# Fitting a minibinder to a Spo0A helical surface

An exposed phenylalanine sits at the heart of this site, on a helix that also presents an isoleucine, a glycine and several polar side chains. Beside it, a loop leads into another helix. The target is the stage 0 sporulation protein A (Spo0A) homolog from Bacillota.

Target sequence: MTEVKETIYIADDDANIREGIKIFLESEGYRVTVFKNGDLLFEQFKSAPCDLVILDVMMPGSDGFLICAELRKISTVPIIMLTARDTELDYATGINLGSDDYFTKPFSTMSLVMRVKAIFRRIQYERNSVLSQSNFVKLSFGNITIDEKQKLPR

Starting minibinder, 68 residues: SAMKRRVRRAMRRLRELFEKWGLPVSEELVEEWYRQVDEVGEGTEEDDMAAMRVLNNFFQILQYEVSQ

Co-folded model of the target and the binder:
């Protein structure tokens, strides 16, 4: 079968973490590129966007929250944050910057992989549902023509 | 199955990664974990998840050994 699998970018300064996650995700068939810091990930994303981003919060250079904010200026790509601290400040900061999920280190790599799969399934379901629900969506809006003001380029 | 082959390949890659980190991983340990993969069923998503669980347990053991 085709190797049409989602692409994932990972930034974490701990080589064992980023390489370990890469190994697990590749065993599921995903295409994974790892970066030792978020600045490198962001530069690659600008030239070649991926389908999901995993970001460590505490990295040398720009921290993961800064990179998350920069990504949100140009994309709605799903973002999972990895944090060494389970504090409400870190959690609230990530939510305010638009990340989609958090994992506190140490975390089960399997749990992270399962969350990645769930995110992609939700995206695929929504994509398929929009195509097959074209008539349903029109009925649900009571014959409202699609309002172009509601299209938000990201 | 394809998932079991991917899991065994991932185990070899994890062994190589941890050996670069200075943790020698014996072939006997890897073979024991291959046997655990072989005991997993095939053909369902539940079976694939079970294979991934074996991989995760292997990784956790290696991570514990590095932290000692």
């Amino acid at each position: 079968m085709t190797e049409v699998k989602e692409t994932i970018y990972i930034a974490d300064d701990d080589a064992n973490i980023r390489e370990g996650i890469k190994i697990f995700l590749e065993s599921e068939g995903y295409r994974v590129t790892v970066f030792k810091n978020g600045d490198l990930l962001f530069e690659q994303f600008k030239s070649a966007p991926c389908d999901l981003v995993i970001l460590d919060v505490m990295m040398p250079g720009s921290d993961g929250f800064l990179i998350c904010a920069e990504l949100r200026k140009i994309s709605t790509v799903p973002i999972i944050m990895l944090t060494a601290r389970d504090t409400e400040l870190d959690y609230a900061t990530g939510i305010n910057l638009g990340s989609d999920d958090y994992f506190t280190k140490p975390f089960s790599t399997m749990s992270l992989v399962m969350r990645v799969k769930a995110i992609f399934r939700r995206i695929q379901y929504e994509r398929n549902s929009v195509l097959s629900q074209s008539n349903f969506v029109k009925l649900s809006f009571g014959n409202i023509t699609i309002d172009e003001k509601q299209k938000l380029p990201r | 199955s394809a998932m079991k082959r991917r899991v065994r390949r991932a185990m070899r890659r994890l062994r190589e990664l941890f050996e670069k980190w200075g943790l020698p991983v014996s072939e006997e340990l890897v073979e024991e974990w291959y046997r655990q993969v072989d005991e997993v069923g095939e053909g369902t998503e539940e079976d694939d998840m079970a294979a991934m669980r074996v991989l995760n347990n292997f990784f956790q053991i290696l991570q514990y050994e590095v932290s000692q």

The binder meets the target with helices 1 and 3. On helix 1, R6, R13, L14, L17 and W21 run along the target helix from S27 to N16, and R13 forms a salt bridge with target E26. On helix 3, M52, L55, N56 and F59 surround that phenylalanine, F24, while M49 and R53 lie against target M110.

All structures and rankings here are computed, and none has been checked by experiment. Each round mutates the working design, meaning the best binder so far.

## Round 1: A10I and E45D

With A10I and E45D together, the variant ranks worse than the start and is dropped. A10, on helix 1, only grazes target I23 and S27, and E45, on helix 3, has no consistent target contact. The variant cannot be placed reliably on the target, and this round cannot separate the two mutations.

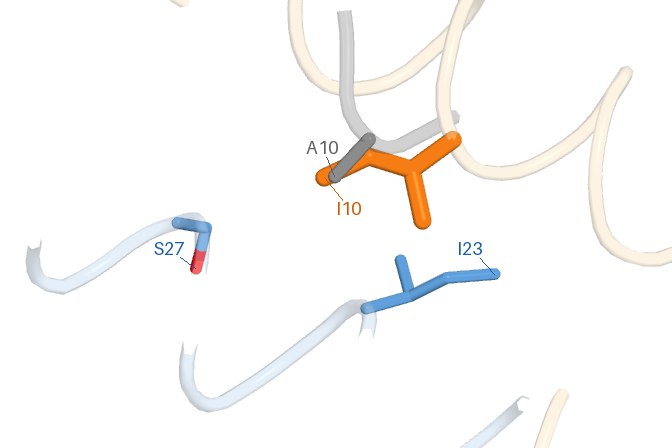
A10I is shown near target I23 and S27, with the old side chain gray, the new one orange and target residues blue. The close-ups each come from a single predicted structure, whose polar contacts are dashed; a bond that most other predictions lack is treated as absent in the text.

## Round 2: A10I

A10I alone also scores below the start, which remains the working design. Again no dependable bound arrangement emerges, so E45D is not needed for the setback. The larger, branched isoleucine may lack room among its present neighbors.

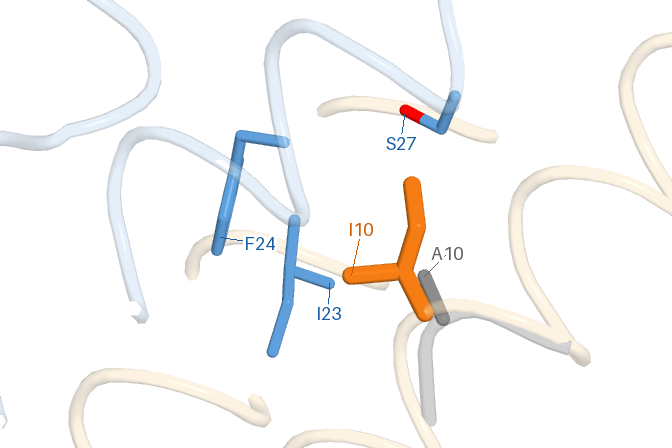
The A10I variant is laid onto the earlier design's pose beside target I23, F24 and S27.

## Round 3: L14M

L14M ranks worse and is set aside. The helix 1 leucine rests against target I23, whereas with methionine the binder's placement becomes uncertain. Both residues are hydrophobic, which suggests that leucine's shape also matters.

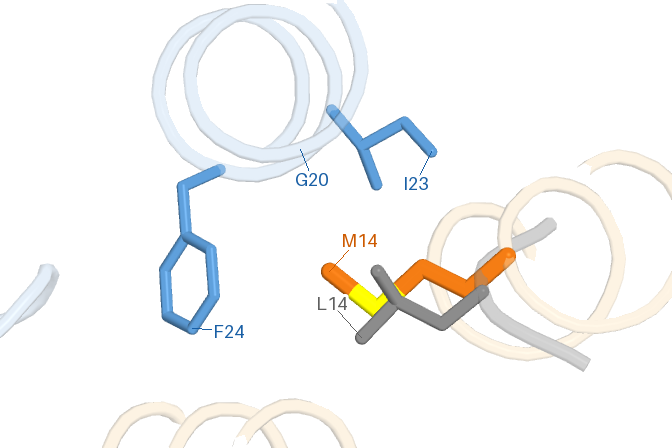
L14M appears with target G20, I23 and F24.

## Round 4: N56D

N56D scores above the start and enters the working design. On helix 3, the asparagine contacts target F24 and M110 and hydrogen-bonds to the backbone of T109 and M110. Aspartate keeps all this and adds a hydrogen bond to target S108, while binder M52 gains contact with M110. A carboxylate plausibly suits this spot because the first turn of a helix exposes backbone NH groups.

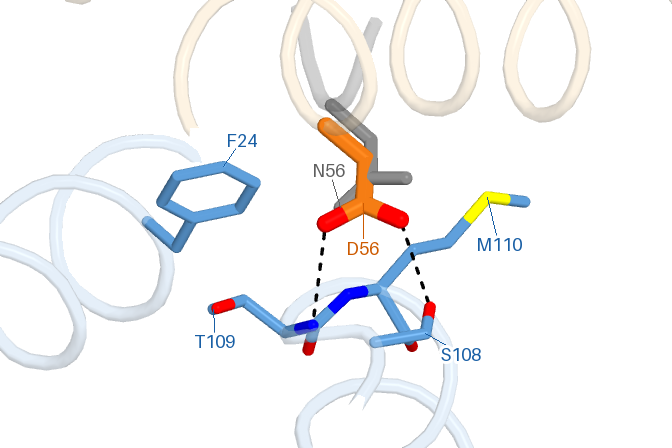
N56D is drawn among target F24, S108, T109 and M110.

## Round 5: A10I and L55A

Combining A10I with L55A gives a design that ranks better, and both are carried forward. I10 now sits against target I23, F24 and S27, while A55 on helix 3 retains the leucine's contact with F24. Binder R6 gains a salt bridge to target E28, L14 reaches F24 and L17 reaches I23, although D56 leaves F24.

Since isoleucine fares poorly while L55 is present, shrinking position 55 probably makes room for it. L55A is not tested alone, so its own contribution is unknown.

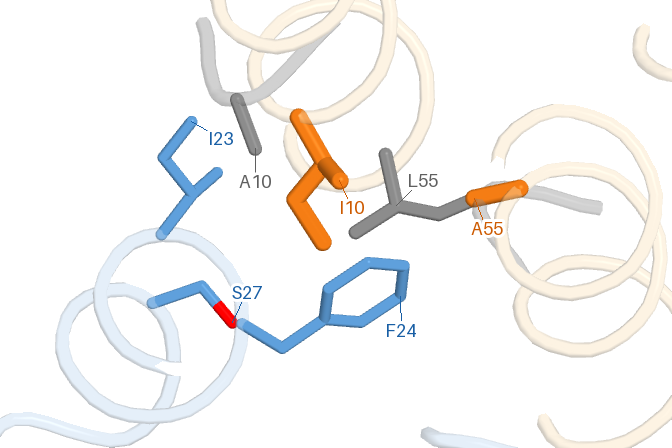
A10I and L55A are shown with target I23, F24 and S27.

## Round 6: W21N

W21N ranks far better and joins the working design. Going into this round, the helix 1 tryptophan leans on target A15. Asparagine instead hydrogen-bonds to target N16, suggesting that this polar edge prefers a small amide to a bulky ring. Elsewhere, binder R53 gains a hydrogen bond to target S108, and D56 loses its bond to the M110 backbone.

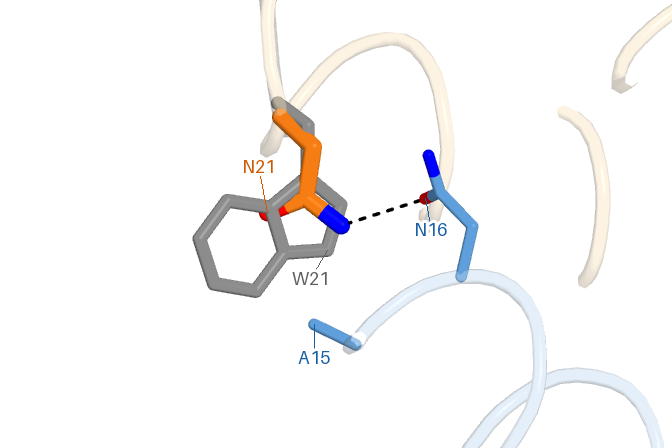
W21N appears beside target A15 and N16.

## Round 7: R6L and L14M

The pair R6L and L14M scores far below the working design and is discarded. On helix 1, L6 still touches target S27 but cannot form the salt bridge to E28. M14 keeps target F24 but loses I23, which binder L17 also loses. New contacts from binder N21 and Q60 do not compensate. L14M is suspect after round 3, but either mutation may contribute.

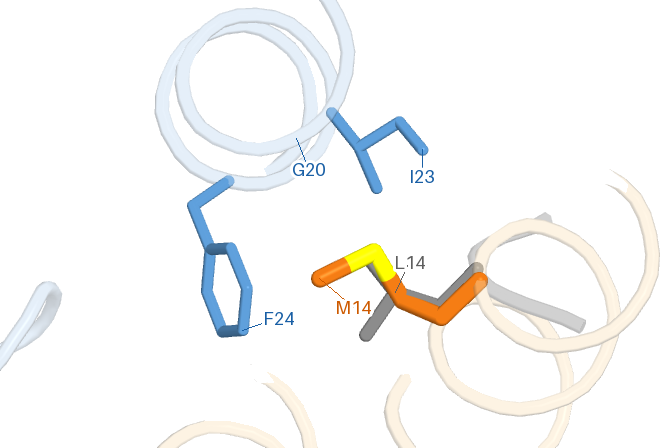
L14M is drawn next to target G20, I23 and F24.

## Round 8: R6Q

R6Q ranks about level, so arginine stays. Glutamine gives up the salt bridge with target E28 but remains against S27 and hydrogen-bonds to its backbone. The charge pair therefore seems dispensable, at least when another polar interaction replaces it.

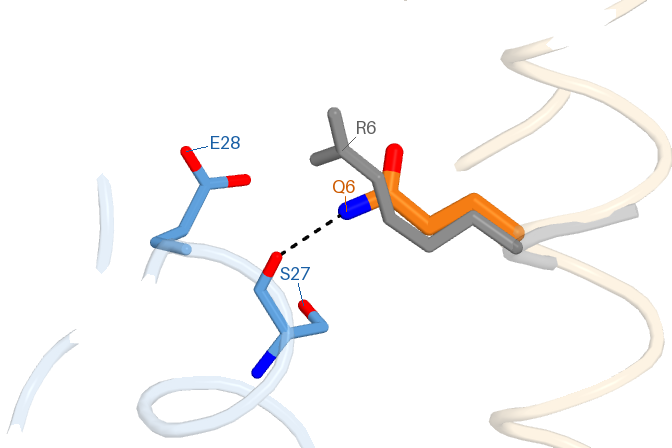
R6Q is shown with target S27 and E28.

## Round 9: M49W

M49W leaves the ranking essentially unchanged and is not adopted. Either side chain at this helix 3 position lies against target M110 and M114. The larger ring finds no new partner, so methionine apparently covers this patch well enough.

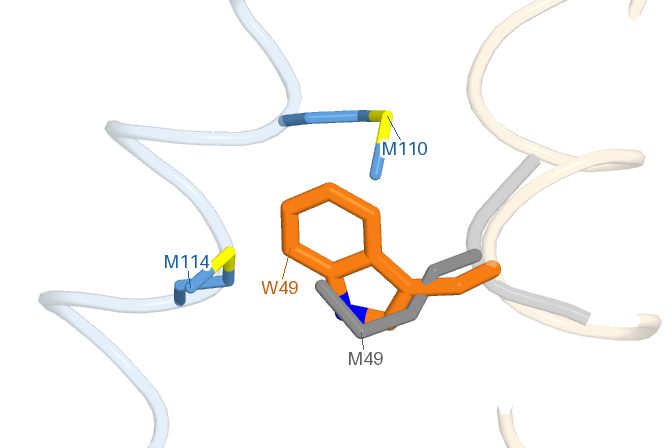
M49W appears alongside target M110 and M114.

## Round 10: F59T

With F59T the design ranks far worse, and phenylalanine is retained. Its ring extends from helix 3 across target N16, G20, F24 and T109, whereas threonine reaches only F24. Binder L14 and F18 also lose contacts, though L62 and V66 now meet target N16. Glycine has no side chain, so G20 probably leaves a hollow that a ring can fill and threonine cannot.

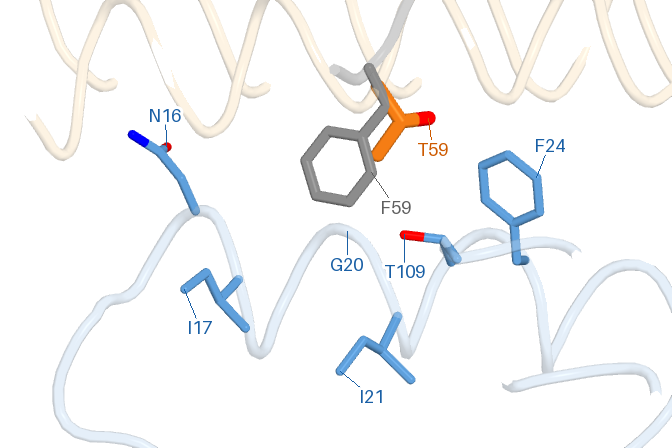
F59T is drawn with target N16, I17, G20, I21, F24 and T109.

## Round 11: L17N

L17N scores far below the working design and is dropped. The helix 1 leucine spans target N16, E19 and I23. Asparagine stays against E19 and hydrogen-bonds to N16, but no longer meets I23. The likely lesson is that an added hydrogen bond need not repay lost hydrophobic contact.

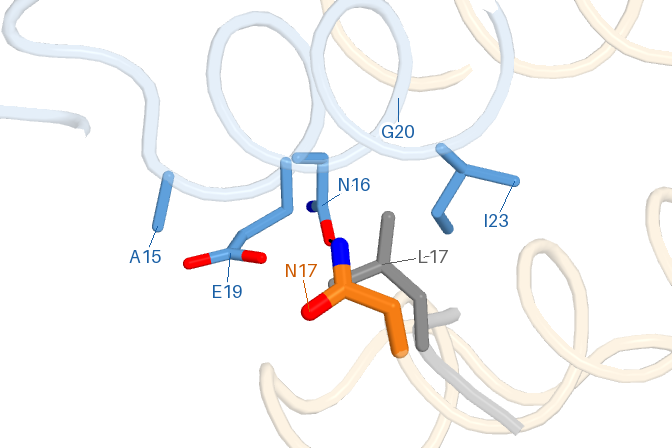
L17N is shown near target A15, N16, E19, G20 and I23.

## Round 12: Q63V

Q63V ranks about the same, so glutamine remains. Late in helix 3, Q63 only brushes target I17. Valine makes fuller contact, binder F59 also reaches I17, and D56 adds hydrogen bonds to target T109 and M110. The contacts do not explain why the ranking holds still.

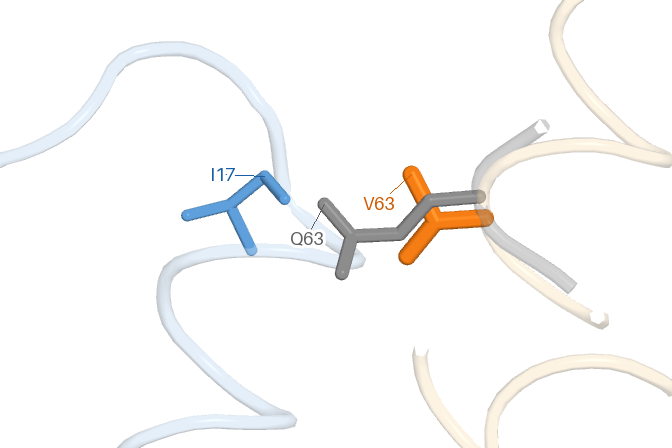
Q63V appears next to target I17.

## Round 13: A55V and D56H

Together, A55V and D56H rank worse, and neither is kept. Valine touches target F24 as alanine does. Histidine contacts target F24, T109 and M110, with hydrogen bonds to T109 and the M110 backbone, but lacks aspartate's bond to S108. Binder R53 loses its S108 bond too, and M52 comes away from F24 and M110. Renewed crowding at 55, loss of the carboxylate at 56, or both could be responsible.

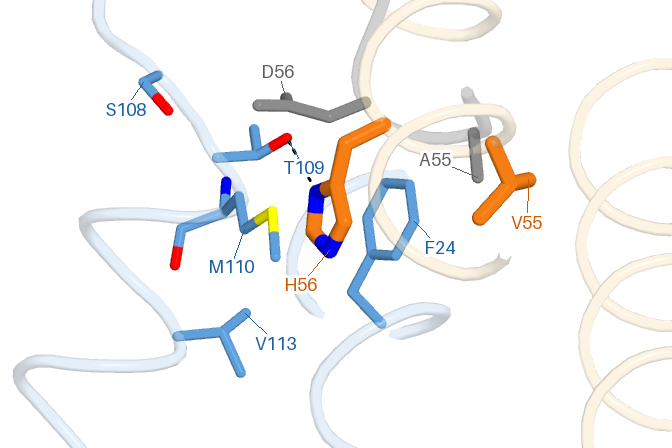
D56H and A55V are drawn with target F24, S108, T109, M110 and V113.

## Round 14: F59Y

F59Y scores on a par with the working design, which keeps phenylalanine. Tyrosine preserves the contacts with target G20, F24 and T109 and hydrogen-bonds to the N16 backbone. Set beside F59T, this suggests that the ring does the work and the hydroxyl is merely tolerated.

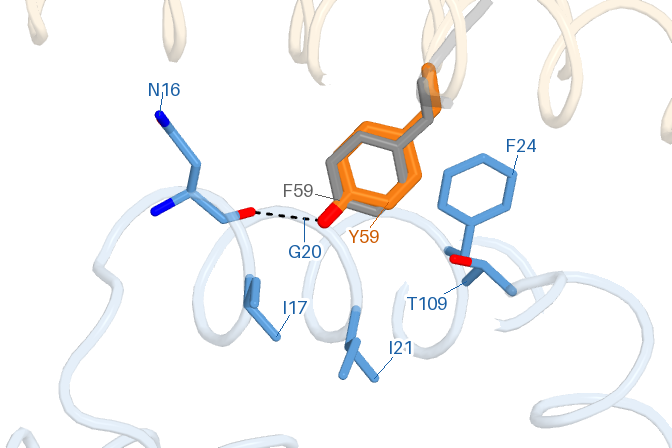
F59Y is shown among target N16, I17, G20, I21, F24 and T109.

## Round 15: M52L

M52L makes no appreciable difference to the ranking and is not carried forward. The helix 3 methionine lies against target F24 and M110, while leucine only skims M110. These contacts seem to be secondary, perhaps because other binder residues cover the same surface.

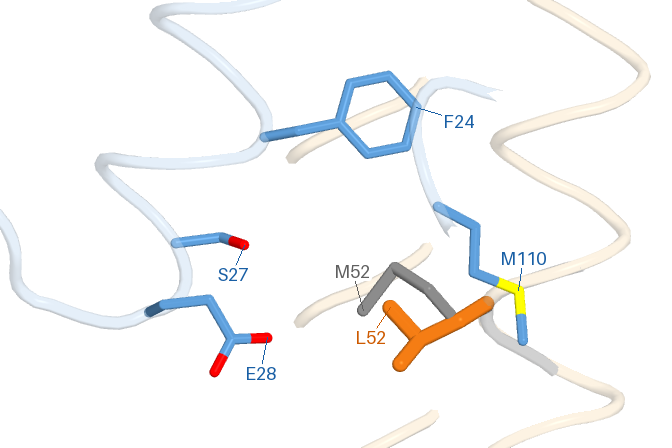
M52L appears with target F24, S27, E28 and M110.

## Round 16: L14K

L14K ranks far worse, so leucine stays. L14 nestles against target I23 and F24, and the lysine variant yields no trustworthy model of the complex. Burying a charge against these nonpolar residues is probably costly, which would fit a steeper drop than methionine causes on its own.

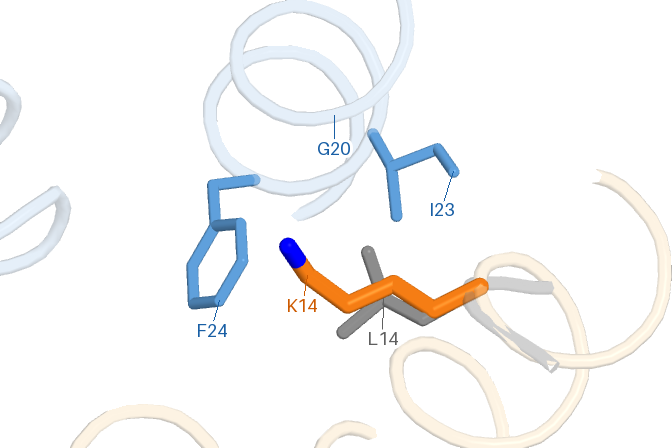
The L14K variant is laid onto the earlier design's pose near target G20, I23 and F24.

## Round 17: F18Q

F18Q scores below the working design and is left out. The helix 1 phenylalanine rests on target N16, which glutamine hardly reaches. Binder L17 loses target I23 and R53 loses its bond to S108, while F59 picks up target I17, I21 and F107. These scattered changes suggest that F18 helps set how the binder's helices sit.

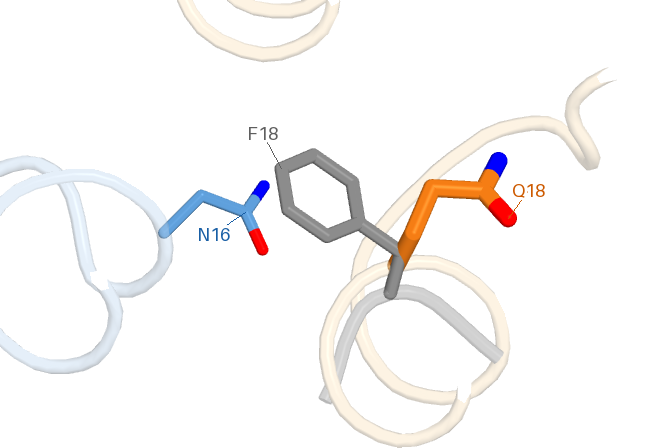
F18Q is drawn beside target N16.

## The resulting design

The best design overall comes from round 6. It carries A10I, W21N, L55A and N56D, ranks far better than the start, and has a confidently predicted interface.

Final sequence: SAMKRRVRRIMRRLRELFEKNGLPVSEELVEEWYRQVDEVGEGTEEDDMAAMRVADNFFQILQYEVSQ

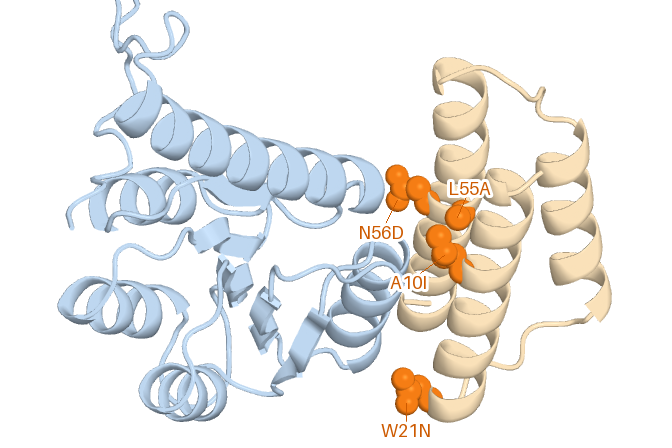
The whole final complex shows the target in pale blue and the binder in pale orange, with side chains that differ from the start as orange spheres.

## What this target wants

The predictions favor a closely fitted hydrophobic center over target G20, I23 and F24. The binder supplies it with leucines at 14 and 17, phenylalanine or tyrosine at 59, and isoleucine at 10 paired with alanine at 55. F18 appears to support this arrangement from beside target N16.

At the edges, they favor short polar side chains: asparagine at 21 for target N16, and aspartate at 56 for target S108 and the T109 backbone. Binder R13 keeps its salt bridge to target E26, though its importance is untested. Positions 6, 49, 52 and 63 each tolerate the single substitution tried, without benefit.

The predictions argue against lysine or methionine at 14, polar amides at 17 or 18, tryptophan at 21, a small residue such as threonine at 59, and valine at 55 combined with histidine at 56. They also disfavor enlarging position 10 to isoleucine while leucine still occupies 55.